# Side-chain choices for a minibinder against an FCB group phospholipase

How does a small helical protein grip a surface made mostly of loops and strands? This site on a phospholipase from the FCB group mixes aromatic and aliphatic side chains with glycines and a few acids. A binder has to cover the greasy parts while leaving the polar groups hydrogen bonded, either to itself or to water.

Target sequence: MTTASLHTAIREPRQPGDRRPPLLIVLHGYGSDEADLLGLADYLDPRFRVIAARAPLPLDMGGHAWFPIEFTVAGVVVDYEVGERSLDQLSRLLTQLQQDSGNDAGDTVVLGFSQGGAMALELLLRRPDDIGGVAFLSGLWSKKRMPAEPASAGVRGKPVLQTHGVGDPLIPIAEARISRDLFGELGVELTYQEYDMGHQIDADCLRDLSDWLRVRIDGD

Starting minibinder, 87 residues: SKEDIKKEMVEILRKIMEKAKDNPLINKLGKEIIDMLQNGGPETEEQIKKFFQKLFYMLLDFAKAVGDKESWGLIARMMANFFELAN

Backbone model:
Amino acid sequence: MTTASLHTAIREPRQPGDRRPPLLIVLHGYGSDEADLLGLADYLDPRFRVIAARAPLPLDMGGHAWFPIEFTVAGVVVDYEVGERSLDQLSRLLTQLQQDSGNDAGDTVVLGFSQGGAMALELLLRRPDDIGGVAFLSGLWSKKRMPAEPASAGVRGKPVLQTHGVGDPLIPIAEARISRDLFGELGVELTYQEYDMGHQIDADCLRDLSDWLRVRIDGD
Amino acid sequence: SKEDIKKEMVEILRKIMEKAKDNPLINKLGKEIIDMLQNGGPETEEQIKKFFQKLFYMLLDFAKAVGDKESWGLIARMMANFFELAN
Repeated sequence: MTTASLHTAIREPRQPGDRRPPLLIVLHGYGSDEADLLGLADYLDPRFRVIAARAPLPLDMGGHAWFPIEFTVAGVVVDYEVGERSLDQLSRLLTQLQQDSGNDAGDTVVLGFSQGGAMALELLLRRPDDIGGVAFLSGLWSKKRMPAEPASAGVRGKPVLQTHGVGDPLIPIAEARISRDLFGELGVELTYQEYDMGHQIDADCLRDLSDWLRVRIDGD
Repeated sequence: SKEDIKKEMVEILRKIMEKAKDNPLINKLGKEIIDMLQNGGPETEEQIKKFFQKLFYMLLDFAKAVGDKESWGLIARMMANFFELAN
């Protein structure tokens, strides 16, 4: 079997502008699907064309995942090899979308929640010249995934938004602060914010996300 | 002890199931997990892996369905017990 296309759901811009719609690719978390984050489009800048990608791995109990998470007596284990195959599919999706529409880094943003946040960042590291910014929401990114020379990864100055709940019981805030420090080593233009919330996107977080996305289109 | 950890996990699961009593999926998963804990499981490394996969999935669904302050507290207590049981 050749590589299957990722399933997507599309929200066309609610308010088309004079220019090509900017592209927002949204990546859901473990055990969810493309519908989860598509609902955010109603609260974001209406000029975006929103592409919600469904992760390729169906889970036995429902929903989808970008990579398996294993729970062992030694702790939590992530299957990075499966994650690479998912990333290959996501990278091909990005190519297809940009070829079809003409979008480039100047008007392409990737947003990921939880496991989808890790995928958004991995996609940026693979495709730094094709992505204008990443929103990394309630995510965990591993030191094992750092490039050998972080400052030379081609992402210096790239806008990255990182949000996290102080009370997140699934990904503790200490882990988010480690990810924050790793982003500093990469040299991205990091906007980092902590919220009084759990593993979620609350109203305050959503407002800041919307403002950050608008800046990607409008500039300062 | 592991038995004490399992007893606390059952107690928390019952609270989750009561709080999400109108959610058939959470209640189905909760009953399955309680049954396993009360009937000598999980014991093998493979059983522990599959058990916690199901538990983690249920907790994600619970957070999505309810998502209030009490619910985050129950999830935090469950995750603490989960890490203790895995050690």

All structures and binding outcomes here come from computational prediction, not measurement. Each variant is built on and compared with the template, meaning the best design so far. Mutations are always in the binder.

## F56L

With F56L, the predicted interaction is greatly reinforced. On helix 3, the phenylalanine lies against target Y30 and F71, while leucine touches target Y30 and I69. Binder I48 now reaches target F71, and binder F52 adds target I69 and E70, so the smaller residue may let its neighbours settle closer. This becomes the template.

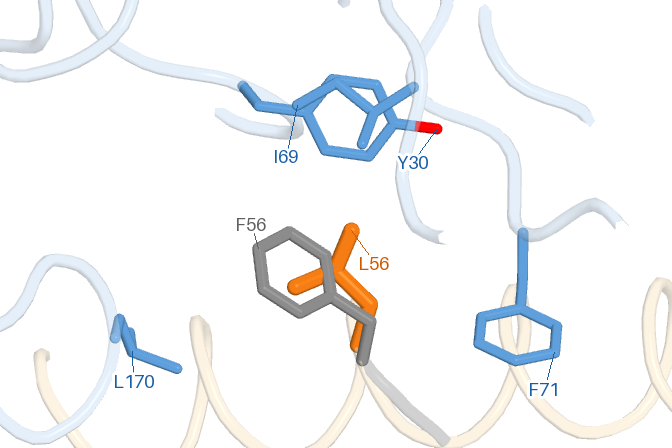
F56L beside target Y30, I69, F71 and L170, with the old side chain gray, the new one orange and target residues blue. Each close-up shows one of several predicted models, with close polar atoms joined by dashes; a bond that most other predictions lack is treated as absent in the text.

## W72S

Against the template, W72S is predicted to make a far poorer binder. The helix 4 tryptophan covers target P169, G198, H199 and Q200 and hydrogen bonds to Q200. Serine keeps only P169, and a new salt bridge from binder K64 to target D36 apparently cannot replace the lost coverage.

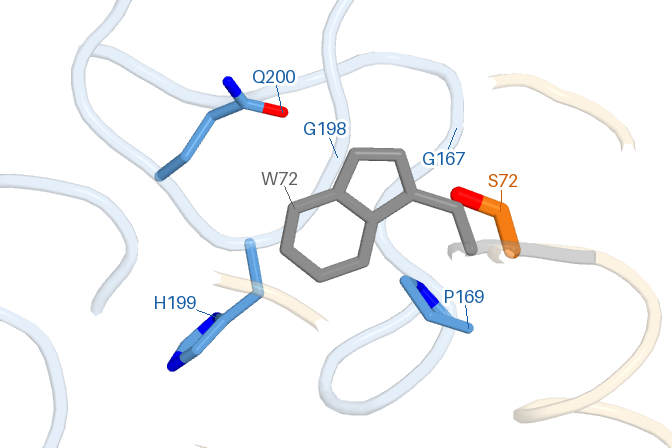
W72S with target G167, P169, G198, H199 and Q200.

## W72E

The binder takes W72E, and its modelled grip stays about as it was. Glutamate gives up target H199 and Q200 but rests against G167, P169 and G198, hydrogen bonding to the G198 backbone. Its longer reach than serine and this bond may compensate for the missing ring. The template keeps tryptophan.

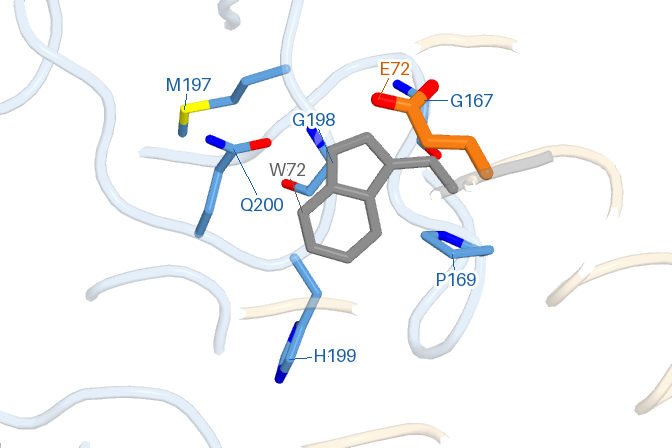
W72E among target G167, P169 and M197 through Q200.

## L25Y

The computed interface with L25Y is worse than the template's. Leucine on helix 2 has no lasting target contact, and tyrosine only grazes target M61. That explains little, though the ring might disturb the binder's own packing.

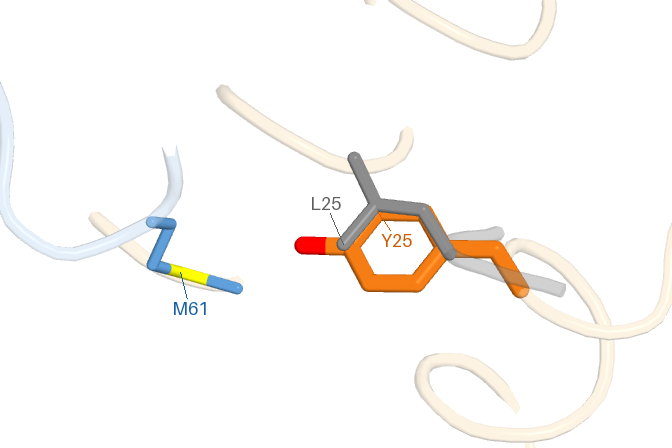
L25Y and target M61.

## F52M

F52M severely undermines the predicted interaction. The helix 3 ring spans target I69, E70, F71 and V76, whereas methionine retains only F71. Neighbouring contacts rearrange too: binder L56 trades target Y30 for F71, binder I48 leaves target F71, and binder Q53 loses its hydrogen bond to target Y30. A flat, rigid ring seems to organize this patch.

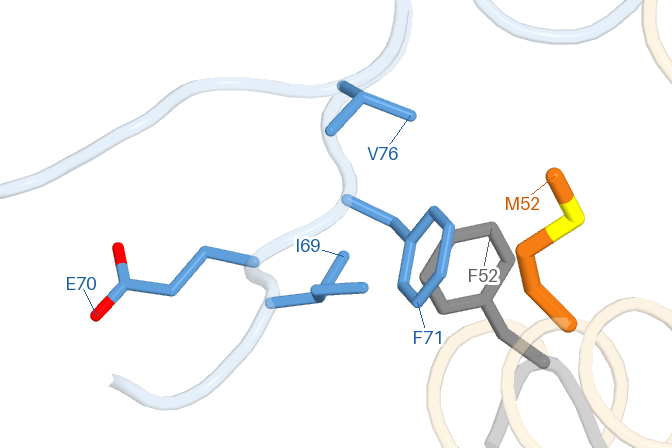
F52M facing target I69, E70, F71 and V76.

## G67P

Compared with the template, G67P is expected to give a better binder. Either loop residue merely brushes target Q200. Binder K64 gains a salt bridge to target D36, and binder W72 shifts from target H199 and Q200 to G167 and M197. Proline restricts the backbone, which may help position the flanking helices. It is carried forward.

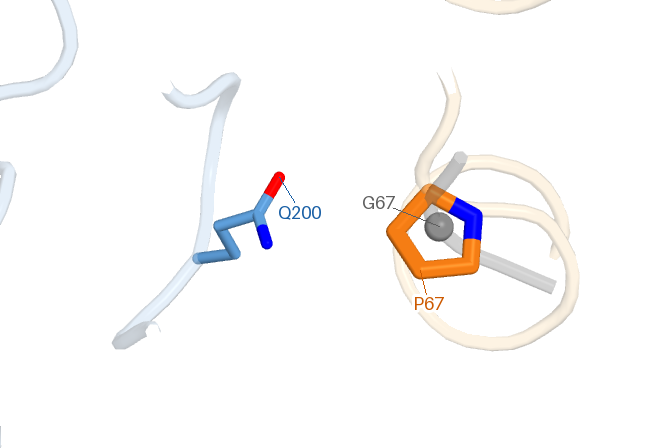
G67P near target Q200.

## P42T

Introducing P42T keeps the predicted hold much the same. Neither residue makes steady target contact from this loop, and the template retains proline.

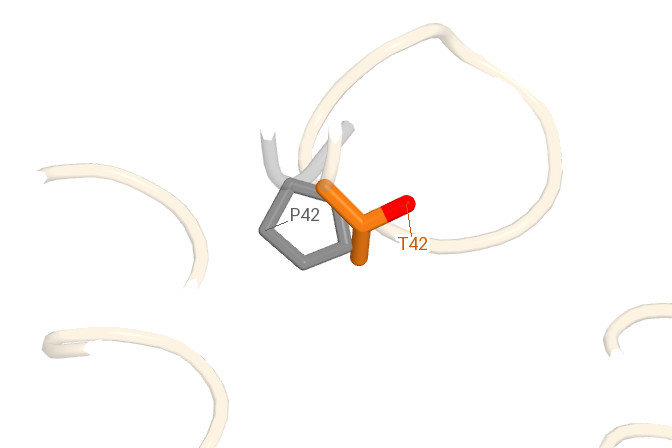
P42T, with no target residue close enough to draw.

## W72Y

With W72Y, the modelled interface falls below the template's. Tyrosine keeps target P169 and G198 and hydrogen bonds to Q200, but loses G167 and M197. Since glutamate is tolerated on the earlier template, the particular fit probably matters more than aromaticity.

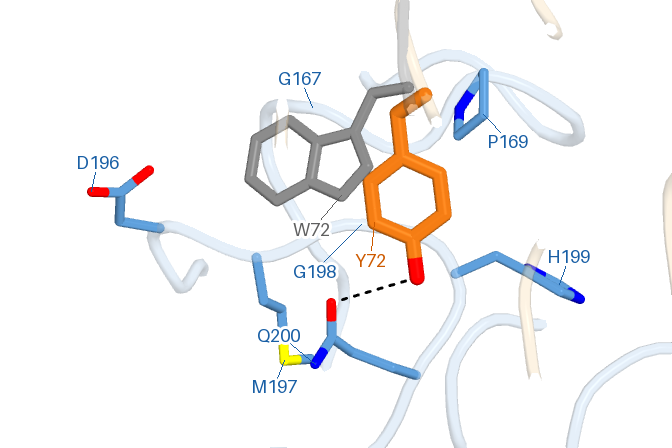
W72Y with target G167, P169 and D196 through Q200.

## L56F

The reversion L56F weakens the computed interaction. Both residues touch target Y30 and I69, so the contact partners do not explain it. The result does agree with the earlier preference for leucine, which stays.

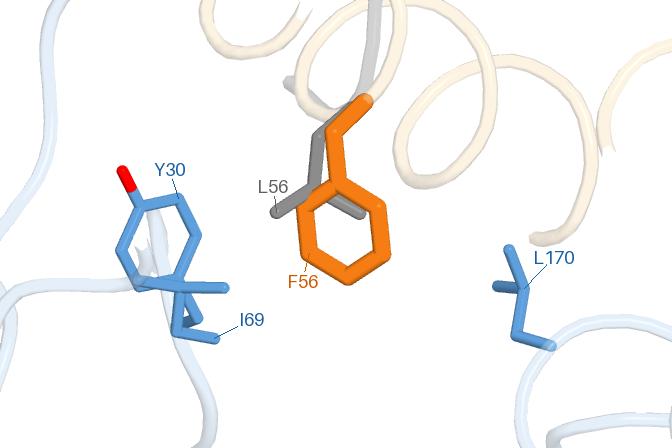
L56F beside target Y30, I69 and L170.

## A63Y

A63Y is predicted to bind far more poorly than the template. Alanine on helix 3 just skims target L170. The tyrosine variant cannot be placed reliably on the target, so crowding is a plausible cause with no new contacts to confirm it.

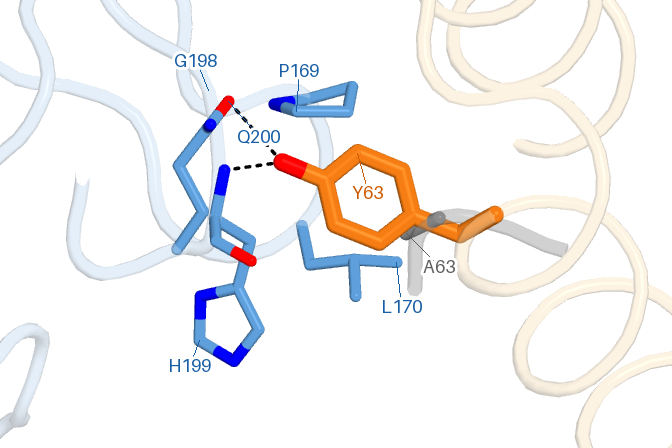
A63Y with target P169, L170, G198, H199 and Q200.

## F82Y

Changing helix 4 by F82Y loosens the modelled grip sharply. Both rings meet target F71, but binder I48 loses that residue, binder F52 loses target V76, and binder Q53 no longer bonds to target Y30. Accommodating the added hydroxyl may displace the whole cluster.

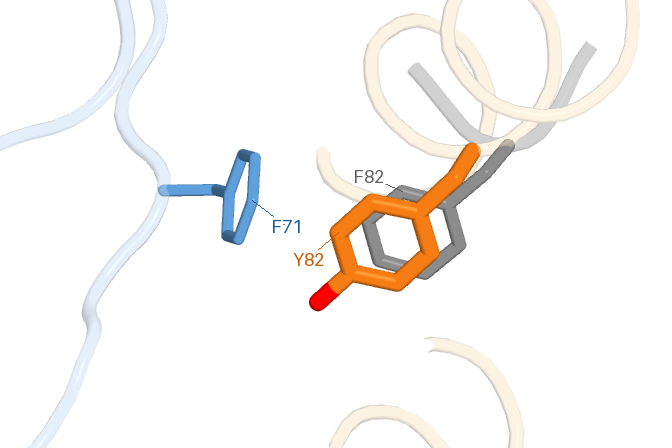
F82Y against target F71.

## D61K

The predicted interface with D61K is better than the template's. Aspartate on helix 3 has no stable target partner, while lysine hydrogen bonds to the backbone of target G31. Its length and its amine, a good donor for a carbonyl, probably account for the gain. D61K joins the template.

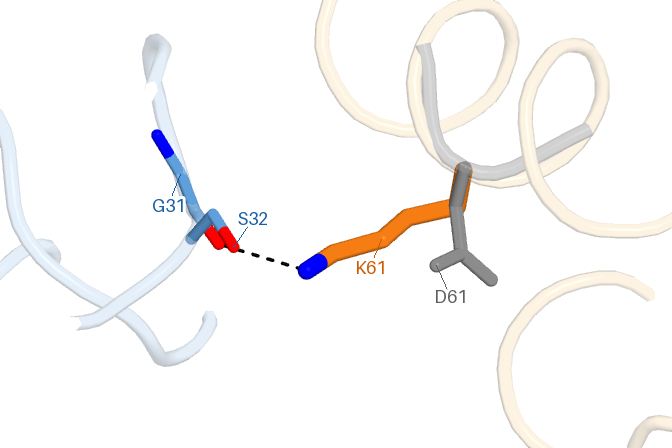
D61K near target G31 and S32.

## Q47N

Q47N leaves the computed interaction essentially undisturbed. Neither amide engages the target from this helix 3 position, so shortening it seems immaterial. Glutamine stays.

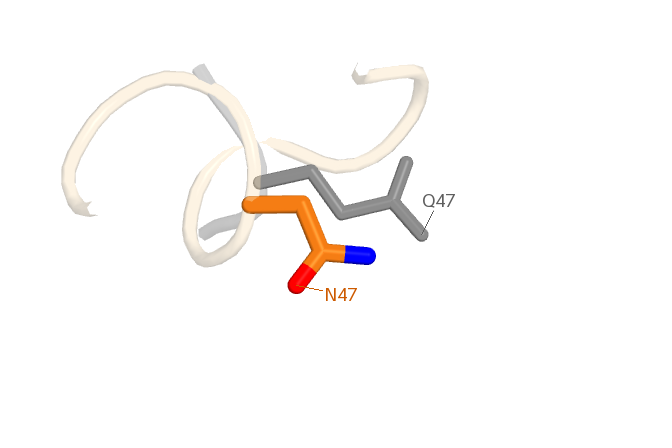
Q47N, with no target residue within drawing range.

## A76G

Relative to the template, A76G is expected to leave binding about unchanged. Alanine and glycine on helix 4 both make only glancing contact with target P169, suggesting that the methyl adds little. The mutation is not kept.

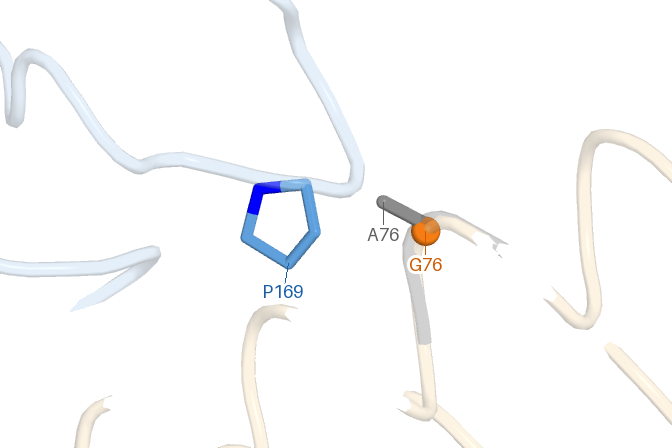
A76G beside target P169.

## M79R

After M79R, the predicted grip is much as before. On helix 4, methionine's faint contact with target P169 gives way to arginine lying against target P172. The new contact brings no evident benefit, and methionine remains.

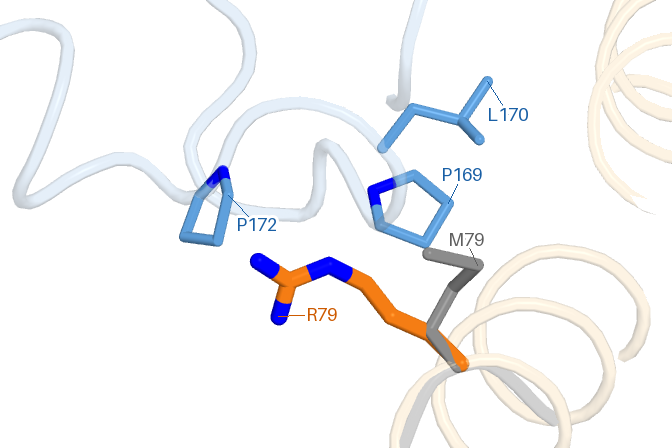
M79R with target P169, L170 and P172.

## F52Y

The modelled interface with F52Y roughly equals the template's. Tyrosine keeps target E70, F71 and V76 while losing I69. Set beside F52M, this suggests the ring is what counts here. The template keeps phenylalanine.

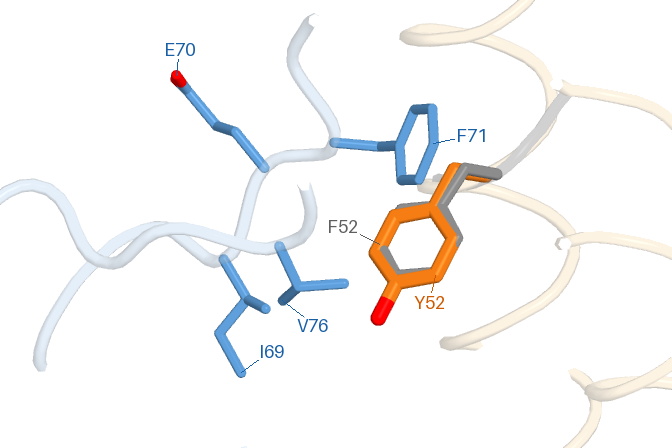
F52Y facing target I69, E70, F71 and V76.

## I48Q

Owing to I48Q, the predicted interaction is much weaker. Isoleucine on helix 3 sits against target F71, while glutamine scarcely reaches target V73. Binder Q53 and L56 pick up target F71, but Q53 loses its hydrogen bonds to target Y30 and the I69 backbone. A polar amide seems a poor substitute in this nonpolar cluster.

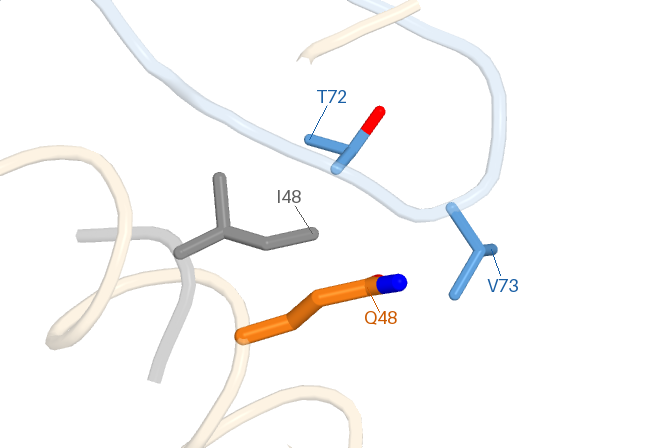
I48Q near target T72 and V73, with the old binder laid onto the new pose.

## E45M

E45M is predicted to bind about as well as the template. Glutamate on helix 3 hardly meets target V73, whereas methionine lies across target F71, T72 and V73. The contacts do not explain why this extra packing earns nothing, and it is not adopted.

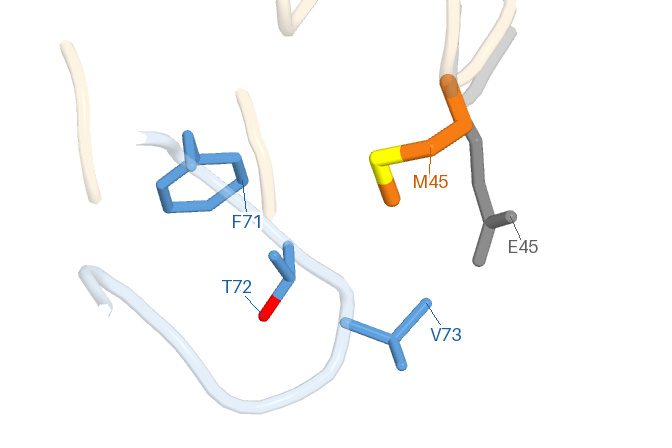
E45M with target F71, T72 and V73.

## The final design and what the target wants

The best design overall carries F56L/D61K/G67P. It has a confidently modelled interface and is predicted to bind far better than the start.

Final sequence: SKEDIKKEMVEILRKIMEKAKDNPLINKLGKEIIDMLQNGGPETEEQIKKFFQKLLYMLLKFAKAVPDKESWGLIARMMANFFELAN

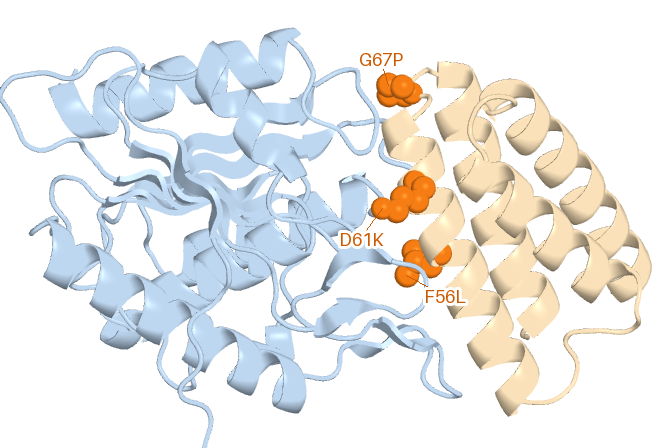
The final complex, with the target pale blue, the binder pale orange and the side chains from F56L/D61K/G67P as orange spheres.

The predictions favor a nonpolar cluster around target F71, with isoleucine at binder position 48, an aromatic ring at 52 and phenylalanine at 82. Nearby, binder position 56 does better with leucine than phenylalanine. The hydrogen bond from binder Q53 to target Y30 disappears in several of the poorest variants, though no mutation tests it directly.

Along the target's loops, the models favor lysine at binder position 61 to reach the target G31 backbone, and tryptophan or glutamate at binder 72 to cover target P169 and G198. Proline suits the binder loop at 67, apparently through an indirect effect.

On the binder, the predictions argue against methionine at 52, glutamine at 48, serine or tyrosine at 72, and tyrosine at 25, 63 or 82. They favor preserving the central packing over adding contacts at positions such as 45 and 79.